The starting design was a 116-residue nanobody modelled against the exodeoxyribonuclease 7 small subunit from Chloroflexota. All structures and binding effects described here were computed, and only experiments could confirm them.

Target sequence: MEALSFEEAFAKLEATVAALKDGQVSLEQALSSYQEGVTLVQYCNELLQKAELTVQQLQVDSEGTLSLQSLDL

Starting nanobody: QVQLQESGGGLVQAGGSLRLSCAASGNVNINYIFGWYRQAPGKEREFVAGILLKFPSYADSVKGRFTISRDNAKNTVYLQMNSLKPEDTAVYYCAARYAGDDEDYWGQGTQVTVSS

The predicted pose of the binder on its target:
Amino acid sequence: MEALSFEEAFAKLEATVAALKDGQVSLEQALSSYQEGVTLVQYCNELLQKAELTVQQLQVDSEGTLSLQSLDL
Amino acid sequence: QVQLQESGGGLVQAGGSLRLSCAASGNVNINYIFGWYRQAPGKEREFVAGILLKFPSYADSVKGRFTISRDNAKNTVYLQMNSLKPEDTAVYYCAARYAGDDEDYWGQGTQVTVSS
């Protein structure tokens, strides 16, 4: 299940970090922004893990195919 | 554990509107991502709309016509469907997942039928 693209979610995360770094927010606003940031990080990490698994599967398939061909020794 | 119950489906004429609701219960909080999917007979389930925190996302086929929103106090997600077309006819499913987790929770689905 997916809501935002990685690029969209990462842009929202960057905006959240920038707002916190500015230091002109109330404590309540800072806590809310931090909570949203944690959720965005978790979501971005999920998307990166899925992409990593896809790349690993492509790598394994390629290596498996090459190994079968090399058995022609 | 999350349980989802859709409502608001029905029969509507083309050009009409419907509002779907998805009531979530169990260990639900702000960190859950919600989405709407639909499945027409003989077709695969397709993404319609999703919401992460307050940030919506839409399939191209529904942009400008459908609006997803959430009410965190009621643990309810809505899909406002405007300018409905016969091609929107499907069973609509609510889905939820904790952000960063692999487990999706699904509702039972609600039928939407758009007549010509």
């Amino acid at each position: 299940m997916e809501a935002l693209s990685f690029e969209e979610a990462f842009a929202k995360l960057e905006a959240t970090v920038a707002a916190l770094k500015d230091g002109q927010v109330s404590l309540e606003q800072a806590l809310s922004s931090y909570q949203e940031g944690v959720t965005l990080v978790q979501y971005c990490n999920e998307l990166l893990q899925k992409a990593e698994l896809t790349v690993q599967q492509l790598q394994v398939d390629s290596e498996g195919t090459l190994s079968l061909q090399s058995l022609d020794l | 554990q999350v349980q989802l119950q859709e409502s608001g489906g029905g029969l509507v004429q083309a050009g009409g509107s419907l509002r779907l609701s998805c009531a979530a219960s169990g260990n639900v909080n702000i960190n859950y991502i919600f989405g709407w999917y639909r499945q027409a007979p003989g077709k695969e389930r397709e993404f319609v709309a999703g919401i992460l925190l307050k940030f919506p996302s839409y399939a191209d086929s529904v942009k400008g016509r459908f609006t997803i929103s959430r009410d965190n106090a009621k643990n309810t997600v809505y899909l406002q469907m405007n300018s409905l077309k016969p091609e929107d006819t499907a069973v609509y499913y609510c889905a939820a997942r904790y952000a960063g987790d692999d487990e999706d929770y699904w509702g039972q689905g609600t039928q939407v039928t758009v007549s010509s």

Residues are numbered sequentially along each chain, without an antibody scheme. The target's N-terminal loop, Met1 to Leu4, lay against all three CDRs and framework residues Tyr37 and Phe47. CDR1 and CDR2 also met a helical face bearing the target's Glu36, Thr39, Leu40 and Tyr43, while CDR3 reached its Glu46.

## Variant 1: F34V and L53Y

The nanobody's Phe34 in CDR1 grazed target Met1, and its Leu53 in CDR2 packed against Glu36, Thr39 and Leu40. With both replaced, predicted affinity fell. No reliable pose emerged; tyrosine may have been too bulky for the helix face, although F34V could also have been responsible.

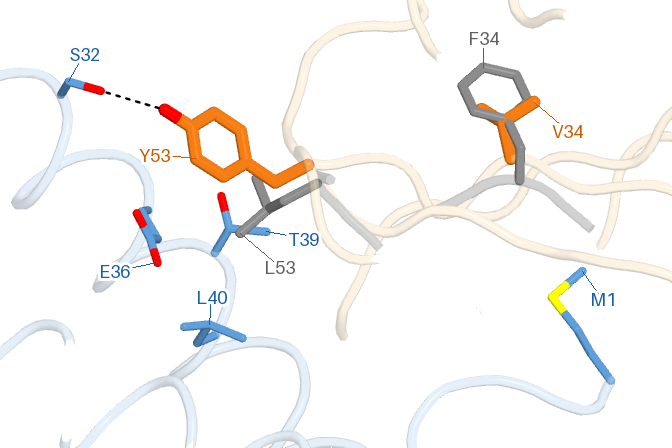
L53Y and F34V near target Met1, Glu36, Thr39 and Leu40, with old side chains gray, new ones orange and target residues blue. The close-ups each come from a single predicted structure, whose polar contacts are dashed; some don't hold up in repeat predictions, and the text doesn't count them.

## Variant 2: L52N and S57R

In CDR2, Leu52 rested on the target's Leu4, Leu40 and Tyr43, and Ser57 on its Ala3. The variant underperformed in silico and could not be placed with confidence. Both replacements brought strongly polar groups to a largely nonpolar surface, a plausible cost.

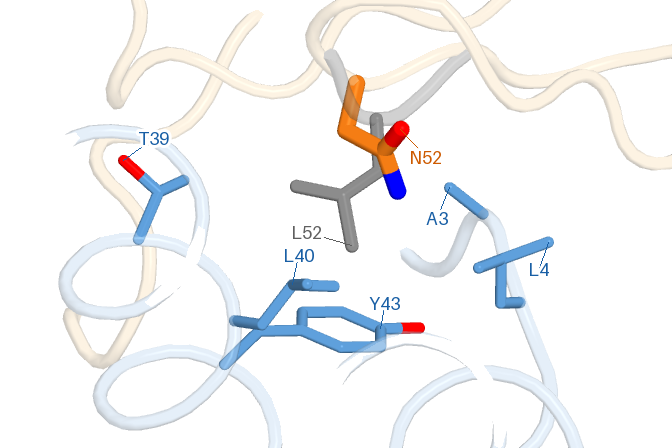
L52N, overlaid on the earlier pose, near target Leu4, Leu40 and Tyr43.

## Variant 3: A99I

Ala99 in CDR3 only brushed the target's Thr39, Gln42, Tyr43 and Glu46. Computed binding went up, and this variant became the incumbent. Ile99 packed against Gln42, Tyr43 and Glu46, probably filling space that alanine had left open. The gain came despite the loss of a salt bridge between nanobody Lys54 and target Glu36.

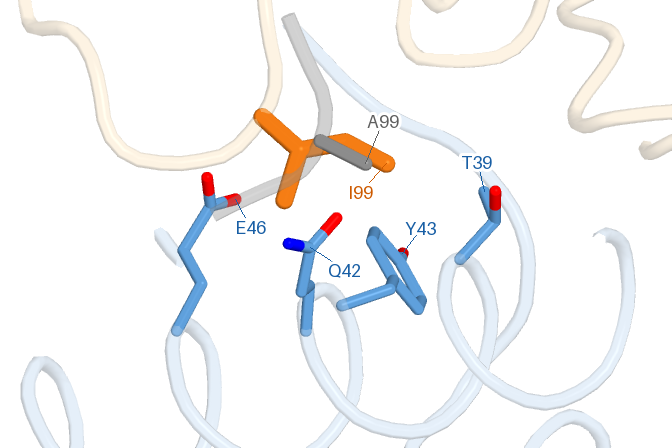
A99I beside target Thr39, Gln42, Tyr43 and Glu46.

## Variant 4: L52Q and A96I

The incumbent's Leu52 packed on target Tyr43, while Ala96 in CDR3 scarcely reached Met1. The calculation strongly disfavored the pair and gave no dependable pose. As in variant 2, an amide may have been a poor substitute for leucine against the aromatic ring, but the second replacement prevented firm attribution.

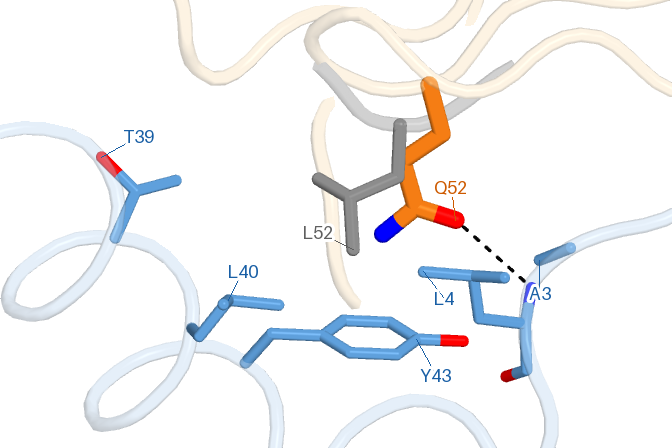
L52Q near target Leu4, Leu40 and Tyr43.

## Variant 5: S57I and D104L

Ser57 hydrogen-bonded to the backbone of target Ala3 and Leu4 and packed on Ala3; Asp104 in CDR3 lay at the edge of Met1. Predicted affinity fell sharply. The binding mode became uncertain, and although isoleucine cannot make serine's side-chain hydrogen bonds, the contacts did not establish a cause.

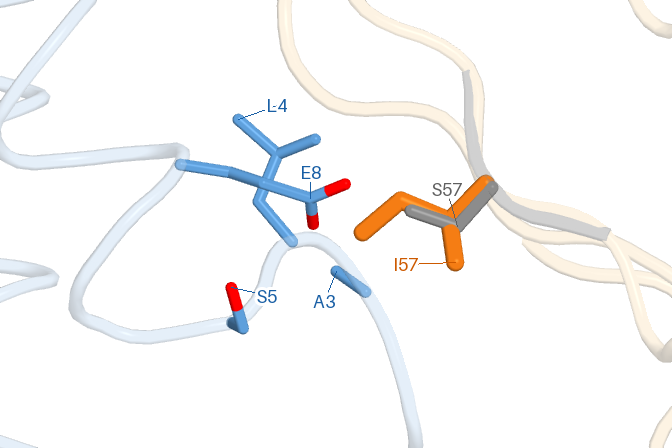
S57I, overlaid on the earlier pose, near target Ala3 and Leu4.

## Variant 6: L53K and F55E

Leu53 covered the target's Glu36, Thr39 and Leu40, and Phe55, also in CDR2, lay against its Leu4 and Lys12. The combination was predicted to be highly deleterious, with no credible pose. Each new charge had a potential partner, Glu36 or Lys12, but pairing apparently could not compensate for the lost hydrophobic packing.

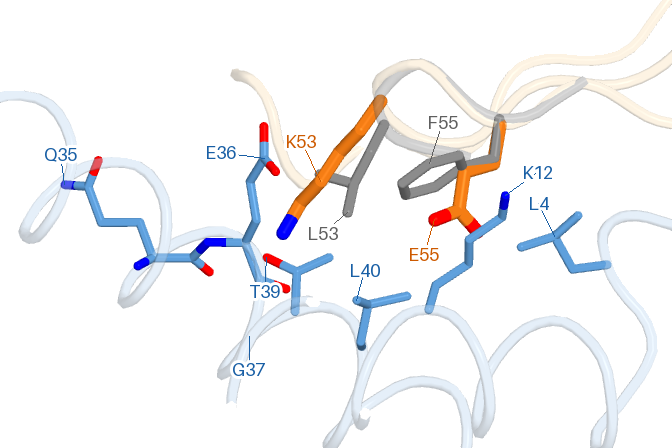
L53K and F55E, overlaid on the earlier pose, near target Leu4, Lys12, Glu36 and Leu40.

## Variant 7: I33T and I99A

Ile33 in CDR1 touched target Met1 and Tyr43, and Ile99 touched Gln42, Tyr43 and Glu46. Computed binding dropped steeply, leaving the pose unresolved. I99A undid the earlier gain, and shrinking both residues probably left Tyr43 poorly covered.

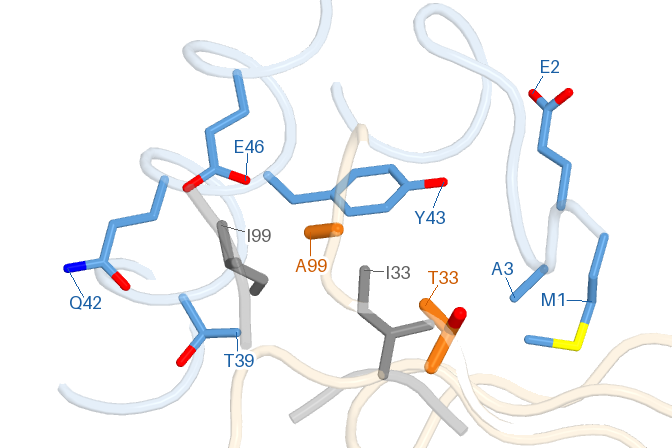
I33T and I99A around target Met1, Gln42, Tyr43 and Glu46.

## Variant 8: P56E and I99R

Pro56 in CDR2 made marginal contact with target Leu4, while Ile99 sat on Gln42, Tyr43 and Glu46. This variant underperformed badly in silico and had no trustworthy pose. Arginine may have fitted less snugly than isoleucine despite the nearby Glu46, or removing proline may have loosened CDR2.

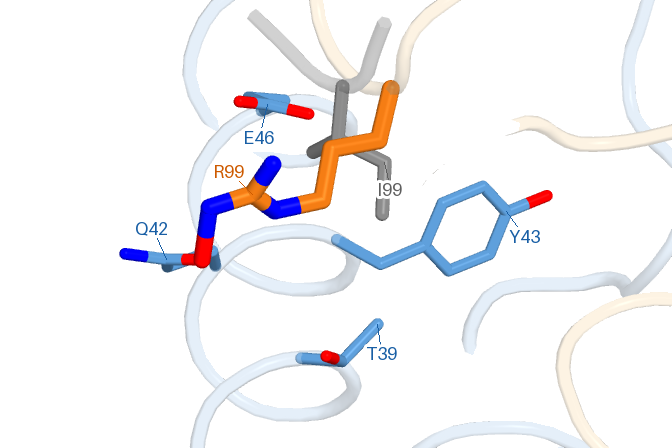
I99R near target Gln42, Tyr43 and Glu46.

## Variant 9: F55Q

Phe55, which packed against the target's Leu4 and Lys12, was replaced alone. Predicted affinity fell substantially. No convincing pose remained, suggesting that glutamine could not stand in for a broad nonpolar ring against leucine and the aliphatic part of lysine.

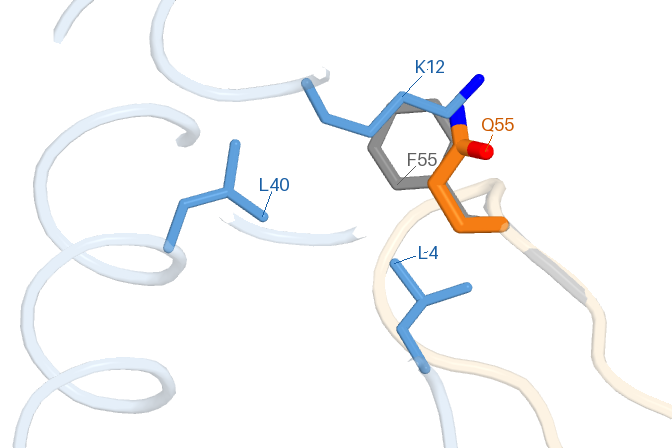
F55Q, overlaid on the earlier pose, near target Leu4, Lys12 and Leu40.

## Variant 10: G35T

Gly35 in CDR1 lay barely within reach of target Met1. The replacement was predicted to be neutral and was not kept. Thr35 grazed Glu2, and Met1 exchanged its packing with nanobody Ile33 and Tyr37 for Phe47. Target Glu2 gained a salt bridge to Arg97 but also approached the like-charged Asp104, so the changes may have cancelled.

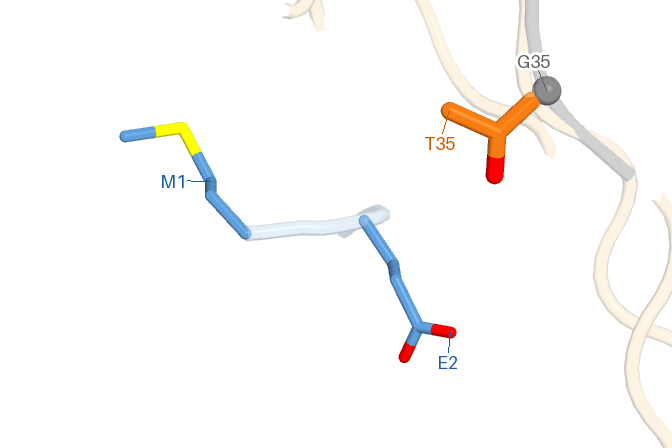
G35T beside target Met1 and Glu2.

## Variant 11: I33T and F55L

Ile33 lay between target Met1 and Tyr43, and Phe55 on Leu4 and Lys12. The pair was heavily disfavored by the calculation. Leu55 kept both partners, whereas Thr33 retained Tyr43 but traded Met1 for Ala3. The nanobody's Ser57 also stopped packing on Ala3, and its Ile99 on Glu46. Two smaller side chains probably loosened the fit, though their effects could not be separated.

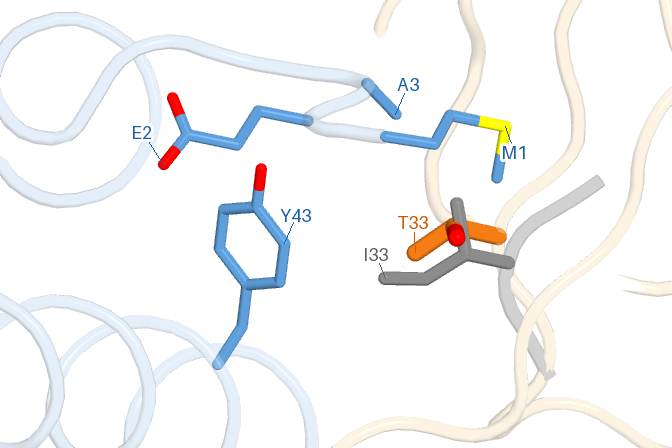
I33T near target Met1, Ala3 and Tyr43.

## Variant 12: G50R

Gly50 in CDR2 only skimmed target Glu2. With arginine there, computed binding went down. Arg50 hydrogen-bonded to the Met1 backbone and packed on Ala3, but the pose shifted: nanobody Ile33 and Tyr37 lost their packing on Met1, and Ser57 on Ala3. The long side chain seemed to displace more than it contributed.

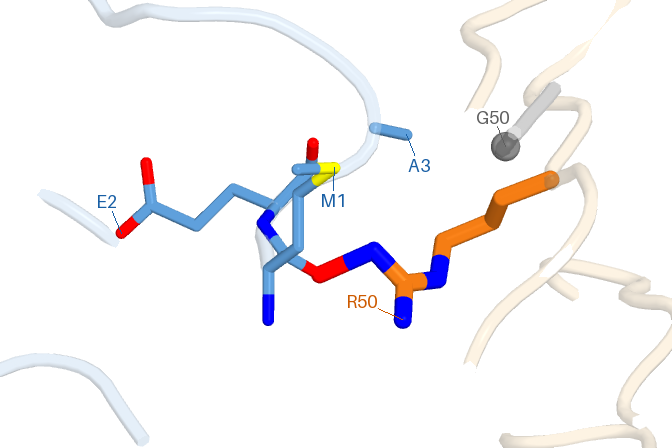
G50R beside target Met1, Glu2 and Ala3.

## Variant 13: G50S and S57I

Gly50 lay close to target Glu2, and Ser57 packed on Ala3 and hydrogen-bonded to the backbone of Ala3 and Leu4. The variant outperformed the incumbent in silico and succeeded it, carrying both replacements forward. Ser50 hydrogen-bonded to the Glu2 backbone, Ile57 packed along Glu2, Ala3 and Leu4, and nanobody Asp104 now packed on Met1. Serine was apparently small enough to fit where arginine had not. Its new bond may have offset those lost at position 57, which would help explain the contrast with variant 5.

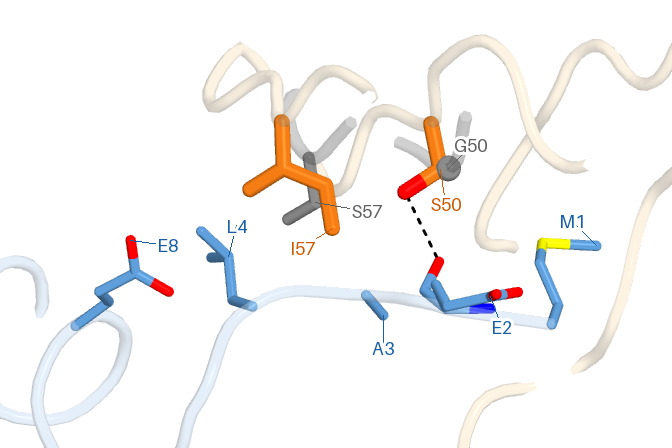
G50S and S57I along target Met1, Glu2, Ala3 and Leu4.

## Variant 14: D104Y

Asp104 rested against target Met1. Predicted affinity was essentially unchanged, and the incumbent stayed. Tyr104 packed on Met1 and hydrogen-bonded to its backbone, so the position evidently tolerated a large ring without profiting from it.

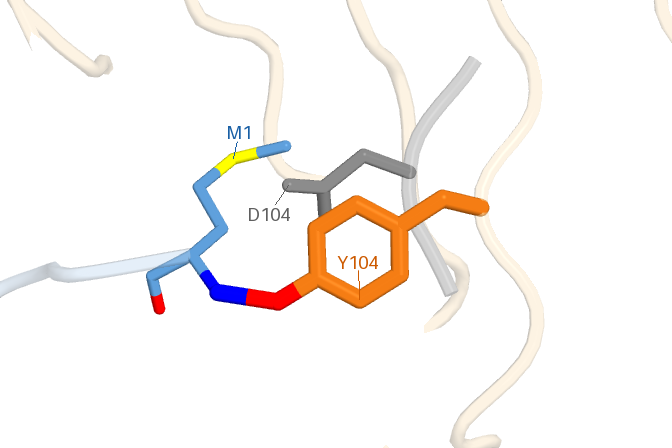
D104Y beside target Met1.

## Variant 15: Y98I and D104L

In CDR3, Tyr98 had no persistent target contact, and Asp104 packed on Met1. The calculation favored this pair, which entered the incumbent. Ile98 likewise made no lasting contact, while Leu104 kept the packing on Met1. Elsewhere, nanobody Leu52 gained target Ala3, Phe47 and Ile57 lost Glu2, and Asp102 approached the like-charged Glu46. Leucine may suit methionine's nonpolar side chain, but neither replacement was isolated, and D104L had also been part of the disfavored variant 5.

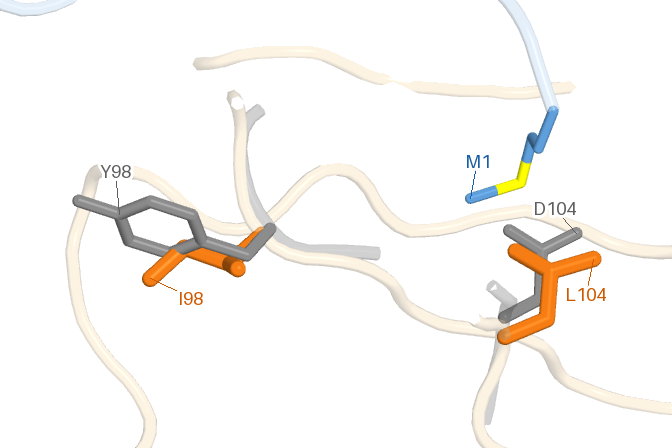
Y98I and D104L, shown with target Met1.

## Variant 16: A96V and R97L

Ala96 had slight contact with target Met1. Its neighbor Arg97 packed on Met1, hydrogen-bonded to its backbone and formed a salt bridge with Glu46, although it lay near the positive Lys50. Computed binding went down markedly, and no stable placement was found. Leucine could reproduce neither polar interaction, a likely cause, though A96V may have contributed.

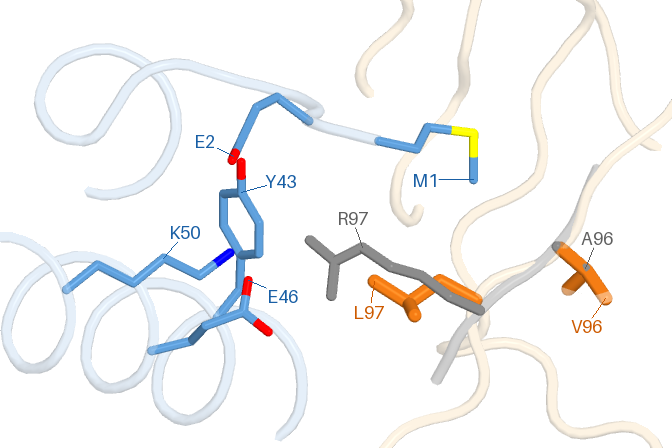
A96V and R97L, overlaid on the earlier pose, near target Met1, Glu46 and Lys50.

## Variant 17: P56V

Pro56 hardly touched target Leu4. Its replacement was predicted to be severely deleterious, and the pose became unreliable. So slight a contact could not explain this; proline's constrained backbone may instead have held CDR2 in shape, consistent with variant 8.

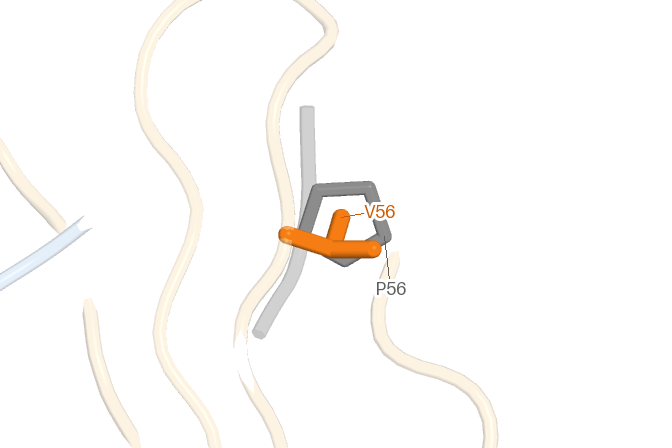
P56V, overlaid on the earlier pose, with no target residue close enough to be drawn.

## Variant 18: L53F

Leu53 spanned the target's Glu36, Thr39 and Leu40. Phenylalanine there lowered predicted affinity. Phe53 kept only Glu36, which also gained a salt bridge from nanobody Lys54 and packing from Phe55. As with tyrosine in variant 1, a rigid ring probably matched this helix surface less well than leucine's compact branch.

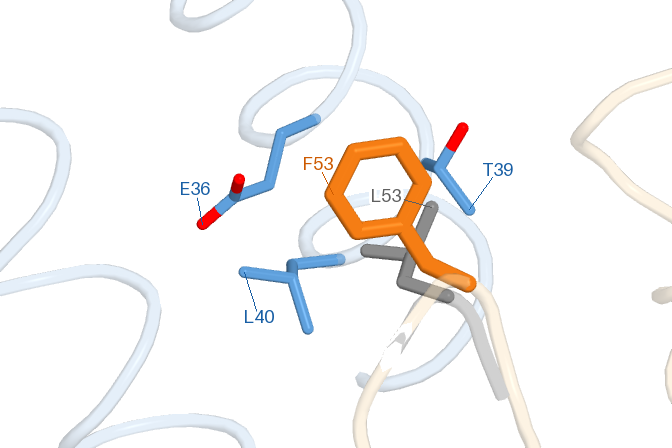
L53F beside target Glu36, Thr39 and Leu40.

## Variant 19: F55Y and R97V

Phe55 packed on the target's Leu4, Lys12 and Leu40, while Arg97 bridged its Met1 and Glu46. The variant underperformed by a wide margin in silico and could not be positioned reliably. Loss of arginine's polar links was again a plausible cause, but the added hydroxyl at position 55 could also have interfered.

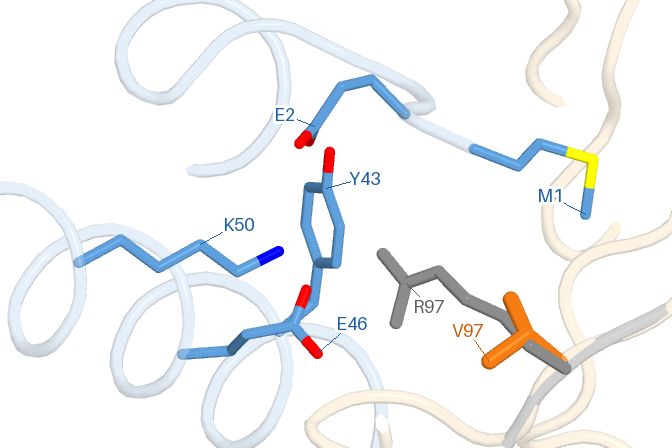
R97V, overlaid on the earlier pose, near target Met1, Glu46 and Lys50.

## Final design and target preferences

The best design overall was variant 15, carrying G50S, S57I, Y98I, A99I and D104L. It far outperformed the starting nanobody in silico, and its interface was modelled with confidence.

Final nanobody: QVQLQESGGGLVQAGGSLRLSCAASGNVNINYIFGWYRQAPGKEREFVASILLKFPIYADSVKGRFTISRDNAKNTVYLQMNSLKPEDTAVYYCAARIIGDDELYWGQGTQVTVSS

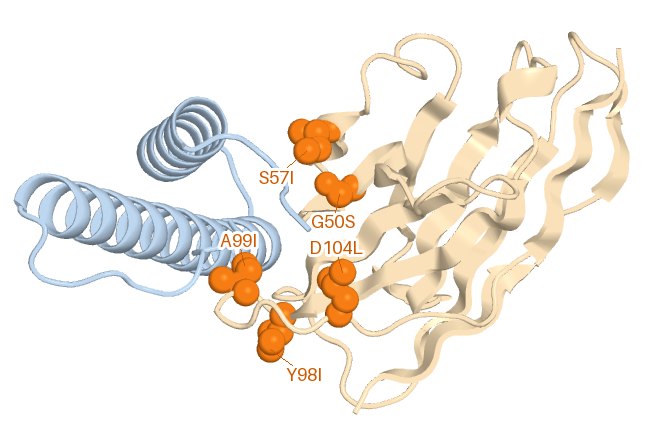
The final complex, with the target pale blue, the nanobody pale orange and side chains differing from the start as orange spheres.

The predictions favored enclosing the target's N-terminal loop with mostly nonpolar nanobody residues: Ile33, Tyr37 and Leu104 at Met1, and Ile57 at Ala3 and Leu4, with a small Ser50 bonding to the Glu2 backbone. On the target's helices, they favored branched aliphatic side chains, with Ile33, Leu52 and Ile99 around Tyr43 and Leu53 across Glu36, Thr39 and Leu40. Nanobody Phe55 covered Leu4, Lys12 and Leu40, and Arg97 linked Met1 to Glu46.

The calculations argued against a long side chain at nanobody position 50, a ring at 53, glutamine at 55 and loss of Pro56. Polar or charged replacements at 33, 52, 53 and 99, and nonpolar ones at 97, also appeared unfavorable, although these were only tested in pairs. Overall, the predictions favored close hydrophobic fit with a few polar anchors over charges added at the expense of packing.